Biochemist: The binder covers a surface of strands and adjoining loops on a ChsH2 C-terminal OB-fold domain-containing protein from unclassified Peptococcaceae.

The target sequence is MECGKKTVPLREELWTASGDQAGLIGSGCTLCGEIFFPKKKSAFCPHCQHEGLQDATLGSRGRITTFTMVHQQPAGGFYKGPVPYAYGVVQLPDGVNVETLFTGCRPDEIRTGLEARLAIEKLYEEDDGTEVLTYKFVPTV

The starting minibinder is GERKERFERLKERLREKARKSGDPDDKLAVLFYINQASLYLDNMSDRDFDEVLEYMERMLEQL

Predicted complex (target, then binder):
């Protein structure tokens, strides 16, 4: 048995803190007000081209607007959990759409219109036992 | 790099074809796969990245 499990985020700068206070990190334009997720690397707004994108901490609750059931492991190996699984969109109060996996319920319980809350949990383990974490949303069922 | 540029070109072409398809299932499949893959690209092995690109090309041919 390996000593201790190492955890790393799927990608840096996706969320701020672990646990119940985590928030996703996006970008907001200081001119047009558009909000984007994930955070953009450029300071230029994709919507209005103003050089005013800044980091924004997004809300941790939203509503499911669409989803689909995925029946096969995706090419590229970036999801290794059970199939079928749900993947969809949670719209946050800011208006931004976040594409996400779901957790904390059975896939057949997911419906558009449900409220969902942000959770951070394991996506997969690497060969050395390192757990890779990602954001997911927990529907209120 | 060249893989990332190819990914971006395939992404734009797939988004356009999906928009024109009119089939909601095509739209969901294309958008969700591309966006899921985008989250992992910087950490993918070359082999996994090539698998993503090959799959995107197959999707493009099927739409």
């Amino acid at each position: 048995m390996e000593c201790g499990k190492k955890t790393v985020p799927l990608r840096e700068e996706l969320w701020t803190a672990s646990g119940d206070q985590a928030g996703l990190i996006g970008s907001g334009c200081t001119l047009c007000g558009e909000i984007f997720f994930p955070k953009k690397k450029s300071a230029f707004c994709p919507h209005c081209q103003h050089e005013g994108l800044q980091d924004a901490t997004l809300g941790s609750r939203g509503r499911i607007t669409t989803f689909t059931m995925v029946h096969q492991q995706p090419a590229g190996g970036f999801y290794k959990g059970p199939v079928p699984y749900a993947y969809g969109v949670v719209q946050l109060p800011d208006g931004v759409n976040v594409e996400t996996l779901f957790t904390g319920c059975r896939p057949d319980e997911i419906r558009t219109g449900l409220e969902a809350r942000l959770a951070i949990e394991k996506l997969y383990e690497e060969d050395d036992g390192t757990e890779v974490l990602t954001y997911k949303f927990v529907p209120t069922v | 790099g060249e893989r990332k540029e190819r990914f971006e070109r395939l992404k734009e072409r797939l988004r356009e074809k999906a928009r024109k398809s009119g089939d909601p299932d095509d739209k969901l499949a294309v958008l969700f796969y591309i966006n899921q893959a985008s989250l992992y690209l910087d950490n993918m092995s070359d082999r996994d990245f090539d698998e993503v690109l090959e799959y995107m090309e197959r999707m493009l041919e099927q739409l």

Structural biologist: Its second helix lies across the strands and a glycine-rich loop, which its third helix also reaches. All structures and outcomes here are computed, not measured. Each variant builds on, and is compared with, the best design so far, the incumbent.

Biochemist: Do N43R and Y55E make the binder bind better?

Structural biologist: Yes, predicted binding goes up, and both are kept. N43, on helix two, hydrogen-bonds to the backbone of target L10. The longer arginine lies against target L10 and V132 and forms a salt bridge with target E126. Position 55 touches target A75 either way, so arginine is the likelier contributor.

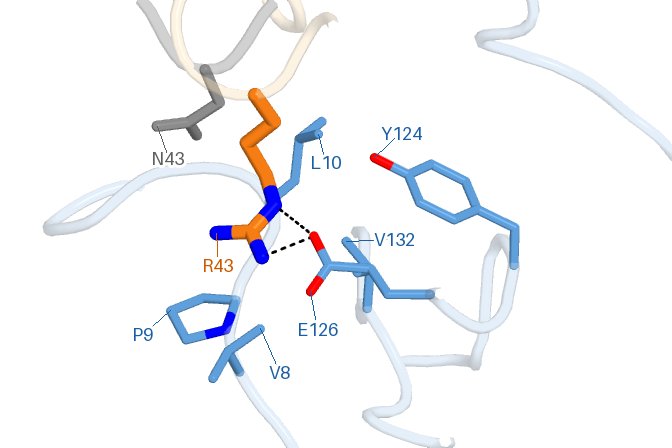
N43R near target L10, E126 and V132, with the old side chain gray, the new one orange and target residues blue. Here and below, any dashes link polar atoms that lie close in one sampled model; the discussion ignores those that don't recur across predictions.

Biochemist: Would L31R with N35H be a stronger or weaker candidate?

Structural biologist: Stronger, the prediction suggests, so both stay. L31 has no steady partner, whereas arginine pairs with the target's acidic E99. N35 contacts only that glutamate, while histidine also reaches target P38, Y87 and Y135. Either could account for the gain.

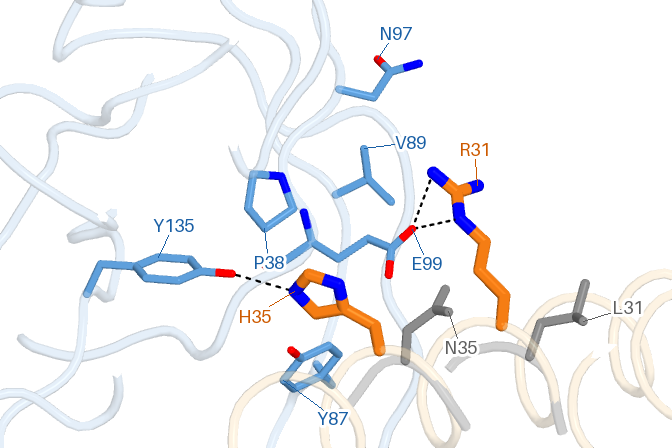
L31R and N35H with target P38, Y87, E99 and Y135.

Biochemist: Are F32H and E51Q harmful or helpful?

Structural biologist: Harmful, as modelled. F32 rests on the target's strands at T68, Y87, G88, V89 and E99. Histidine gives up target T68 and V89 and hydrogen-bonds to E99, while binder H35 loses its bonds there, perhaps through competition. Q51 keeps glutamate's bond to the backbone of target G76.

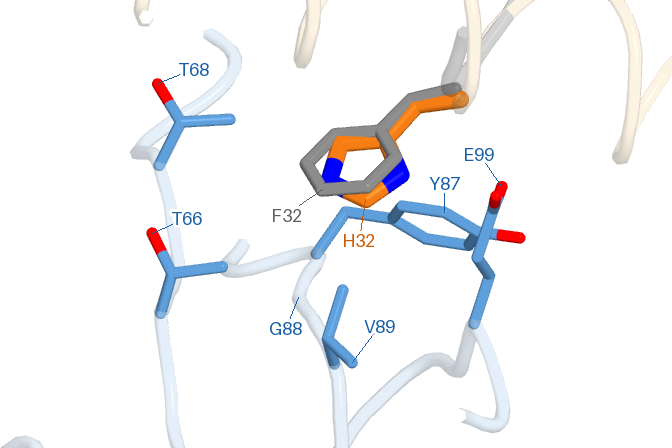
F32H with target T68, Y87, G88, V89 and E99.

Biochemist: Is P24K with V52A better, worse or a tie?

Structural biologist: Better, by prediction, and it becomes the incumbent. Position 24 has no steady contact either way, and position 52 only grazes the target's loop at A75 and G76. Binder H35 and E51 each lose a hydrogen bond, so the contacts don't explain the gain.

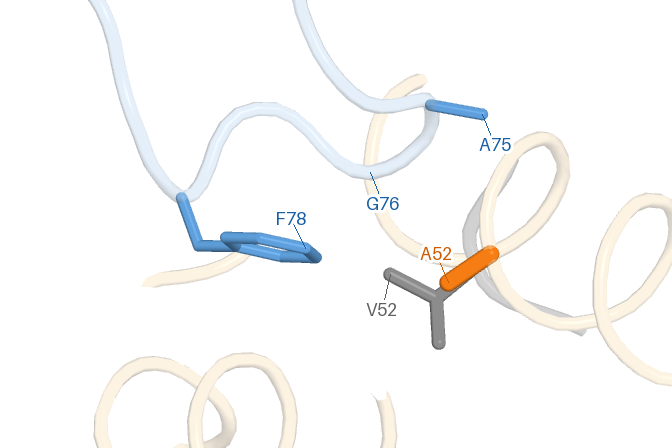
V52A beside target A75, G76 and F78.

Biochemist: After H35N and D48N, does it bind more or less avidly?

Structural biologist: Less avidly, the prediction says. N35 hydrogen-bonds to target Y87 but lacks histidine's contacts with target P38 and Y135. Position 48, on helix three, loses its charge yet still touches target G76. Either change could be responsible.

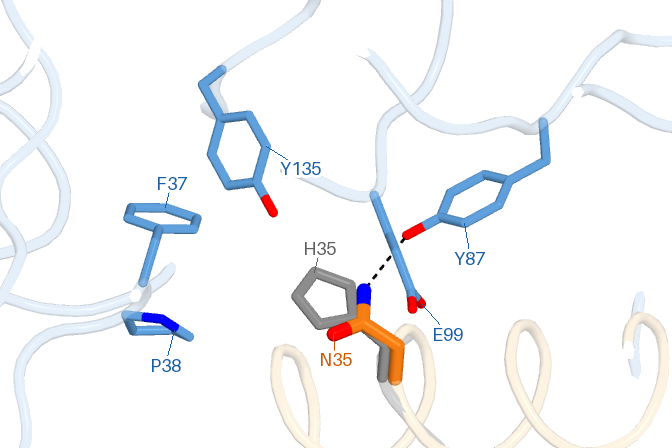
H35N with target P38, Y87, E99 and Y135.

Biochemist: Do F32S and L63Q reduce the binder's hold?

Structural biologist: No, the predicted hold is about the same, and the incumbent stays. Serine retains only target Y87 from phenylalanine's broad patch, but binder K24 and D25 gain hydrogen bonds to target F67's backbone and T68, which may compensate. Position 63 stays clear of the target.

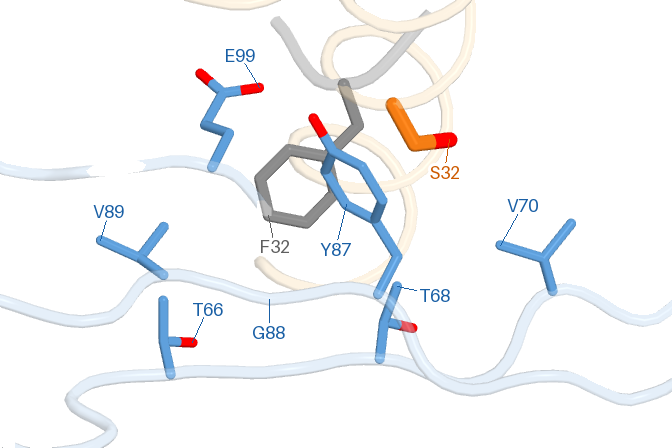
F32S with target T68, Y87, G88, V89 and E99.

Biochemist: Do A29S and D48N improve binding?

Structural biologist: No, it is predicted to bind worse. Position 29 has no steady contact before or after, and N48 still meets target G76. Binder Q36 loses its hydrogen bond to target Y85, and binder A37 leaves target F78. D48N recurring in a losing variant hints that the aspartate matters.

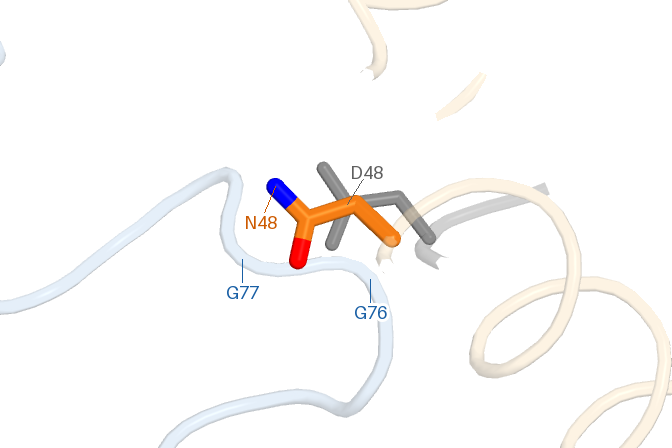
D48N beside target G76 and G77.

Biochemist: Is Y33F with S38D a stronger or weaker candidate?

Structural biologist: Much weaker, as computed. Phenylalanine still sits against target F78 but lacks the hydroxyl that bonds Y33 to target A75's backbone. Position 38 merely brushes target R11, even as aspartate. Binder Q36 again loses target Y85. The missing hydroxyl is a plausible cause, though not isolated.

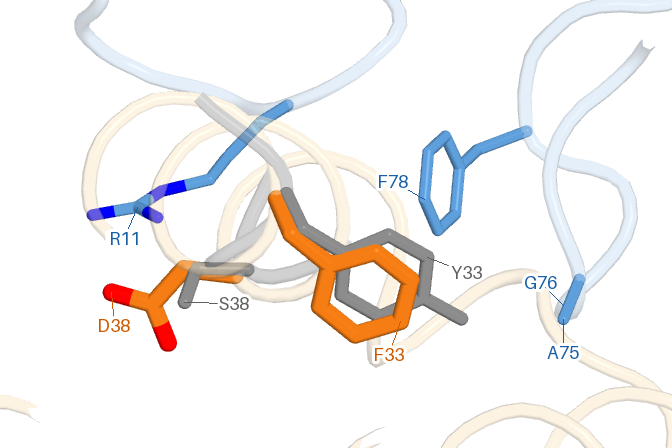
Y33F and S38D with target R11, A75 and F78.

Biochemist: Do F32M, D48H, E51I and E55N help or harm?

Structural biologist: They do great harm in the prediction, which yields no reliable pose. They replace the ring on the target's strands and three acidic side chains facing target A75 and G76. Without a pose, I cannot say which loss matters.

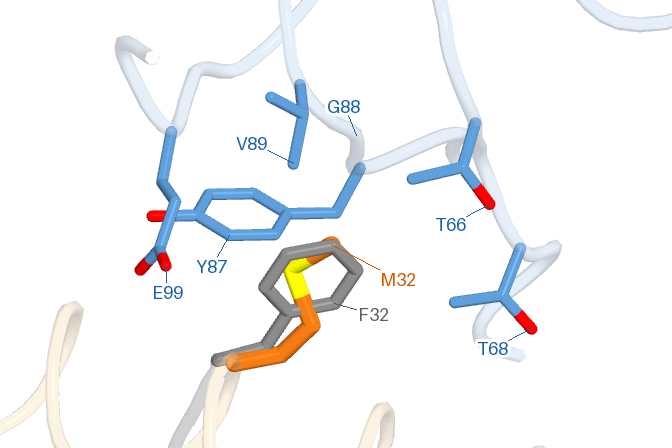
F32M with target T68, Y87, V89 and E99.

Biochemist: How would you tag R31H with F32L?

Structural biologist: Predicted far worse. H31 hydrogen-bonds to target E99, but the salt bridge is gone, and L32 no longer reaches target T68 or V89. Binder H35 loses target Y87 and Y135, and binder Q36 loses target Y85, suggesting the disturbance spreads along the helix.

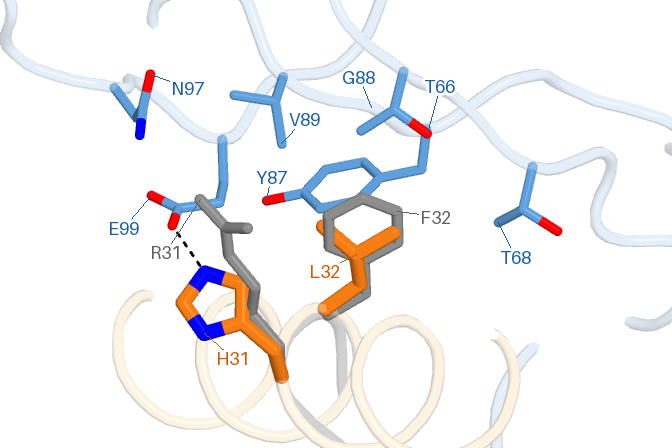
R31H and F32L with target T68, Y87, V89 and E99.

Biochemist: With F32S and E51M, is binding more or less avid?

Structural biologist: Far less avid, as modelled. S32 again touches only target Y87, now without new bonds from binder K24 and D25, and binder Q36 loses target Y85. Position 51 only skims the target's loop either way. Since F32S tied earlier, I suspect the methionine or the combination.

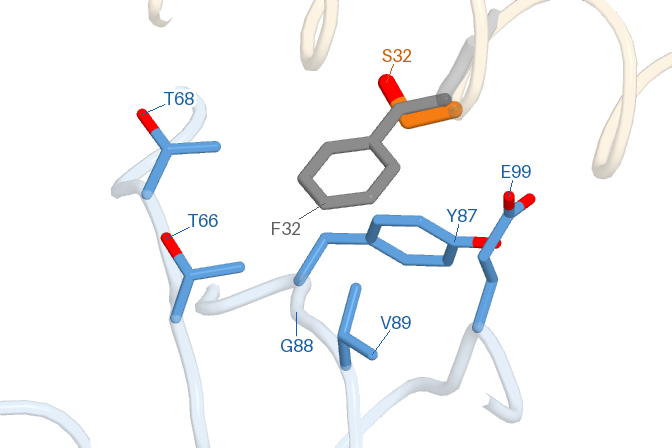
F32S with target T68, Y87, V89 and E99.

Biochemist: Do F32Y and R43E loosen the hold?

Structural biologist: Yes, the predicted hold falls sharply, with no dependable pose. R43 bonds to the backbone of target P9 and L10 and pairs with target E126, which a glutamate would presumably repel. Tyrosine's added hydroxyl might also fit poorly against the strands.

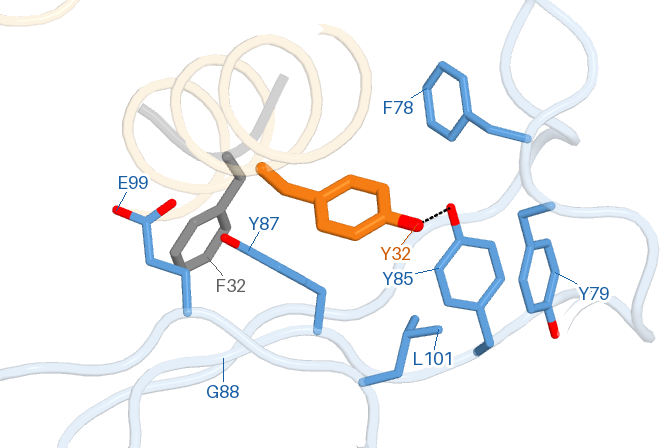
F32Y with target Y85, Y87, G88 and E99.

Biochemist: Do Y33R and E51F make it bind better?

Structural biologist: No, it is predicted to bind far worse, and the placement is uncertain. The tyrosine that contacts target F78 and A75's backbone is gone, and a bulky ring replaces an acid beside the same loop. Either might upset the fit.

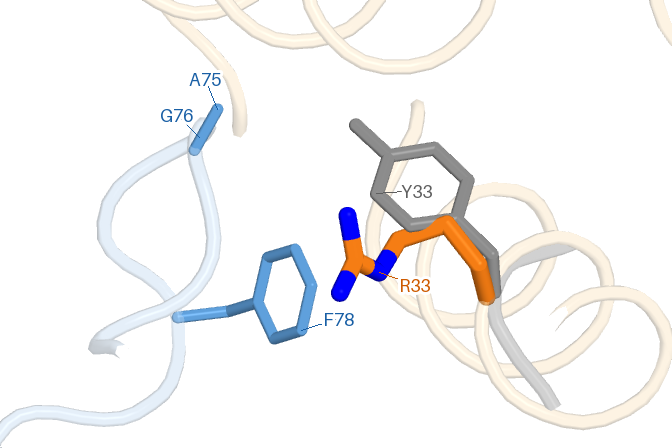
Y33R with target A75, G76 and F78.

Biochemist: Would Q36A with S38N be stronger or weaker?

Structural biologist: Weaker, by prediction. Q36 touches target F78 and Y87 and hydrogen-bonds to target Y85, but alanine keeps only F78. Position 38 remains at the fringe near target R11, so the shortened glutamine is the likelier cause.

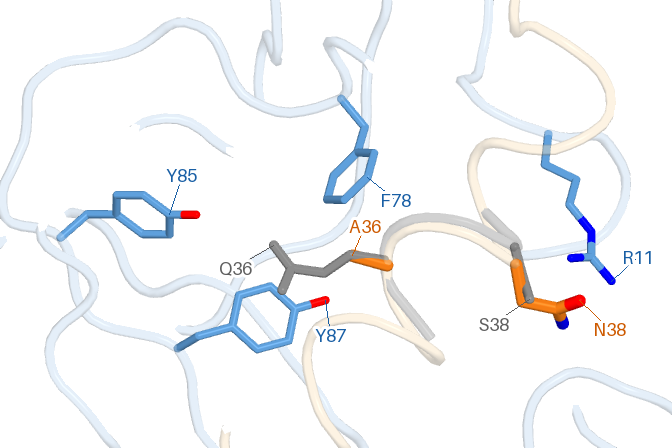
Q36A and S38N with target R11, F78, Y85 and Y87.

Biochemist: Are H35K and A37M harmful or helpful?

Structural biologist: Harmful, the prediction indicates. Lysine keeps only target E99 among histidine's partners, and methionine loses alanine's contact with target F78. Binder F32 sheds contacts as binder L28 meets target T66, F67 and T68, so the larger residue at 37 may shift the helix.

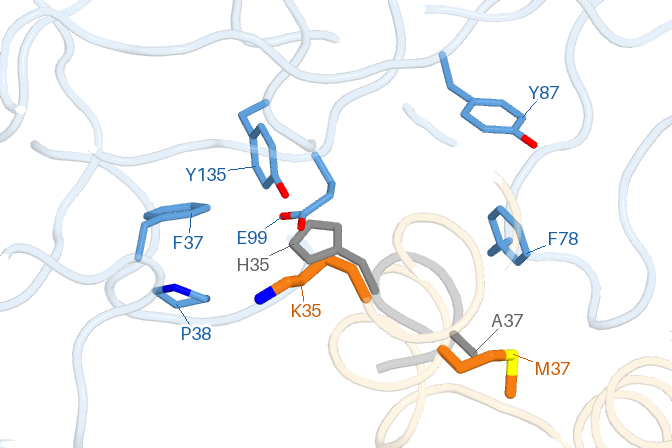
H35K and A37M with target P38, F78, Y87, E99 and Y135.

Biochemist: Better, worse or a tie for S21V, F32S, H35N and A37S?

Structural biologist: Predicted better, and all four carry forward. Loop position 21 has no steady contact either way. S32 and N35 make fewer contacts than the rings they replace, touching and hydrogen-bonding target Y87 respectively, while S37 keeps target F78. Binder D25 gains a bond to target T68, and binder L28 meets target T66. Smaller side chains may let the helix settle differently, but no single mutation earns the credit.

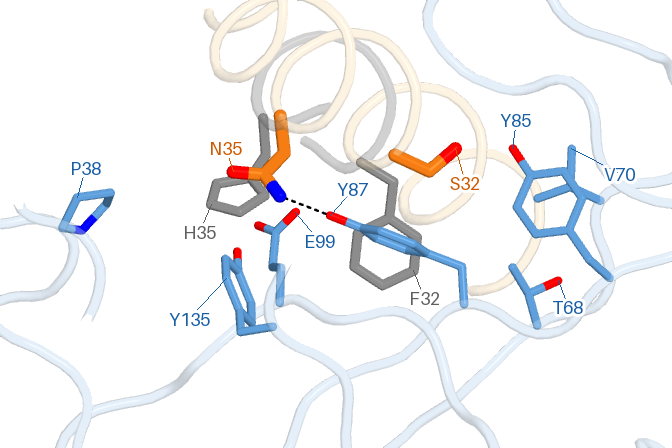
F32S and H35N with target T68, Y87, E99 and Y135.

Biochemist: After N35M and D48M, does it bind more or less avidly?

Structural biologist: Less avidly, as computed. M35 trades the hydrogen bond to target Y87 for packing against target P38 and E99. M48 still touches target G76, while binder E51 leaves target A75. Both sites may prefer polar side chains.

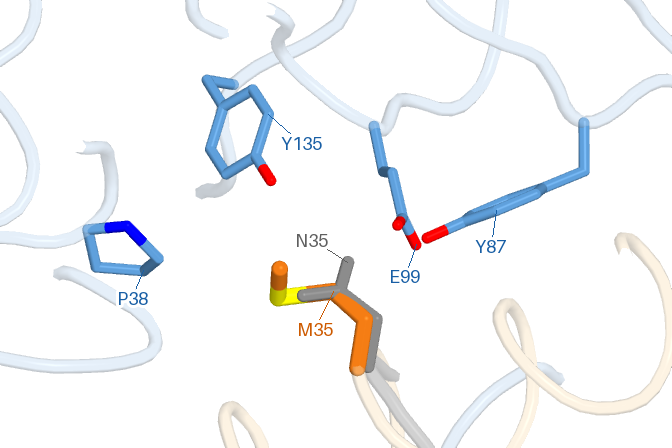
N35M with target P38, Y87, E99 and Y135.

Biochemist: Which design is best overall?

Structural biologist: The one carrying S21V, P24K, L31R, F32S, A37S, N43R, V52A and Y55E, with position 35 back to asparagine. It is predicted to bind far better than the start, with a confidently modelled interface.

Its sequence is GERKERFERLKERLREKARKVGDKDDKLAVRSYINQSSLYLDRMSDRDFDEALEEMERMLEQL

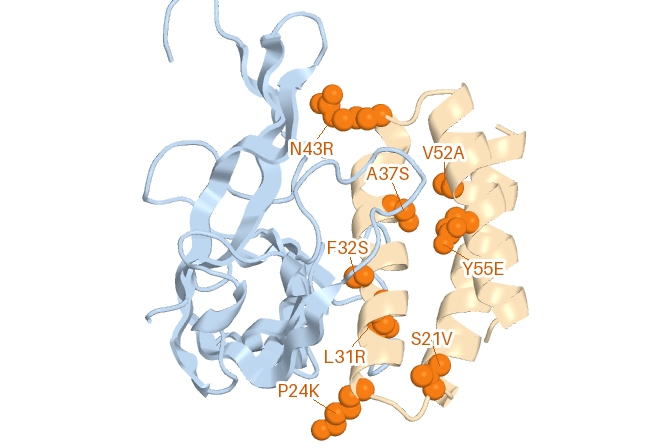
The final complex, with the target pale blue, the binder pale orange and side chains that differ from the start as orange spheres.

Biochemist: So what does this target want from a binder?

Structural biologist: The predictions favor arginines at binder positions 31 and 43, facing target E99 and E126. Between them, they favor tyrosine at 33 for target A75 and F78, glutamine at 36 for target Y85, and a small residue at 37. Binder L28, L39 and Y40, never varied, supply hydrophobic packing.

Positions 32 and 35 depend on context: phenylalanine with histidine works, as does serine with asparagine in the best design, where binder D25 bonds to target T68. Aspartate at 48 and glutamate at 51 seem worth keeping beside the glycine-rich loop.

The predictions argue against reversing the charge at 43, replacing Y33, putting bulk at 37 or 51, and losing Q36's hydrogen bond. Mutations always come in groups here, so each preference is an inference.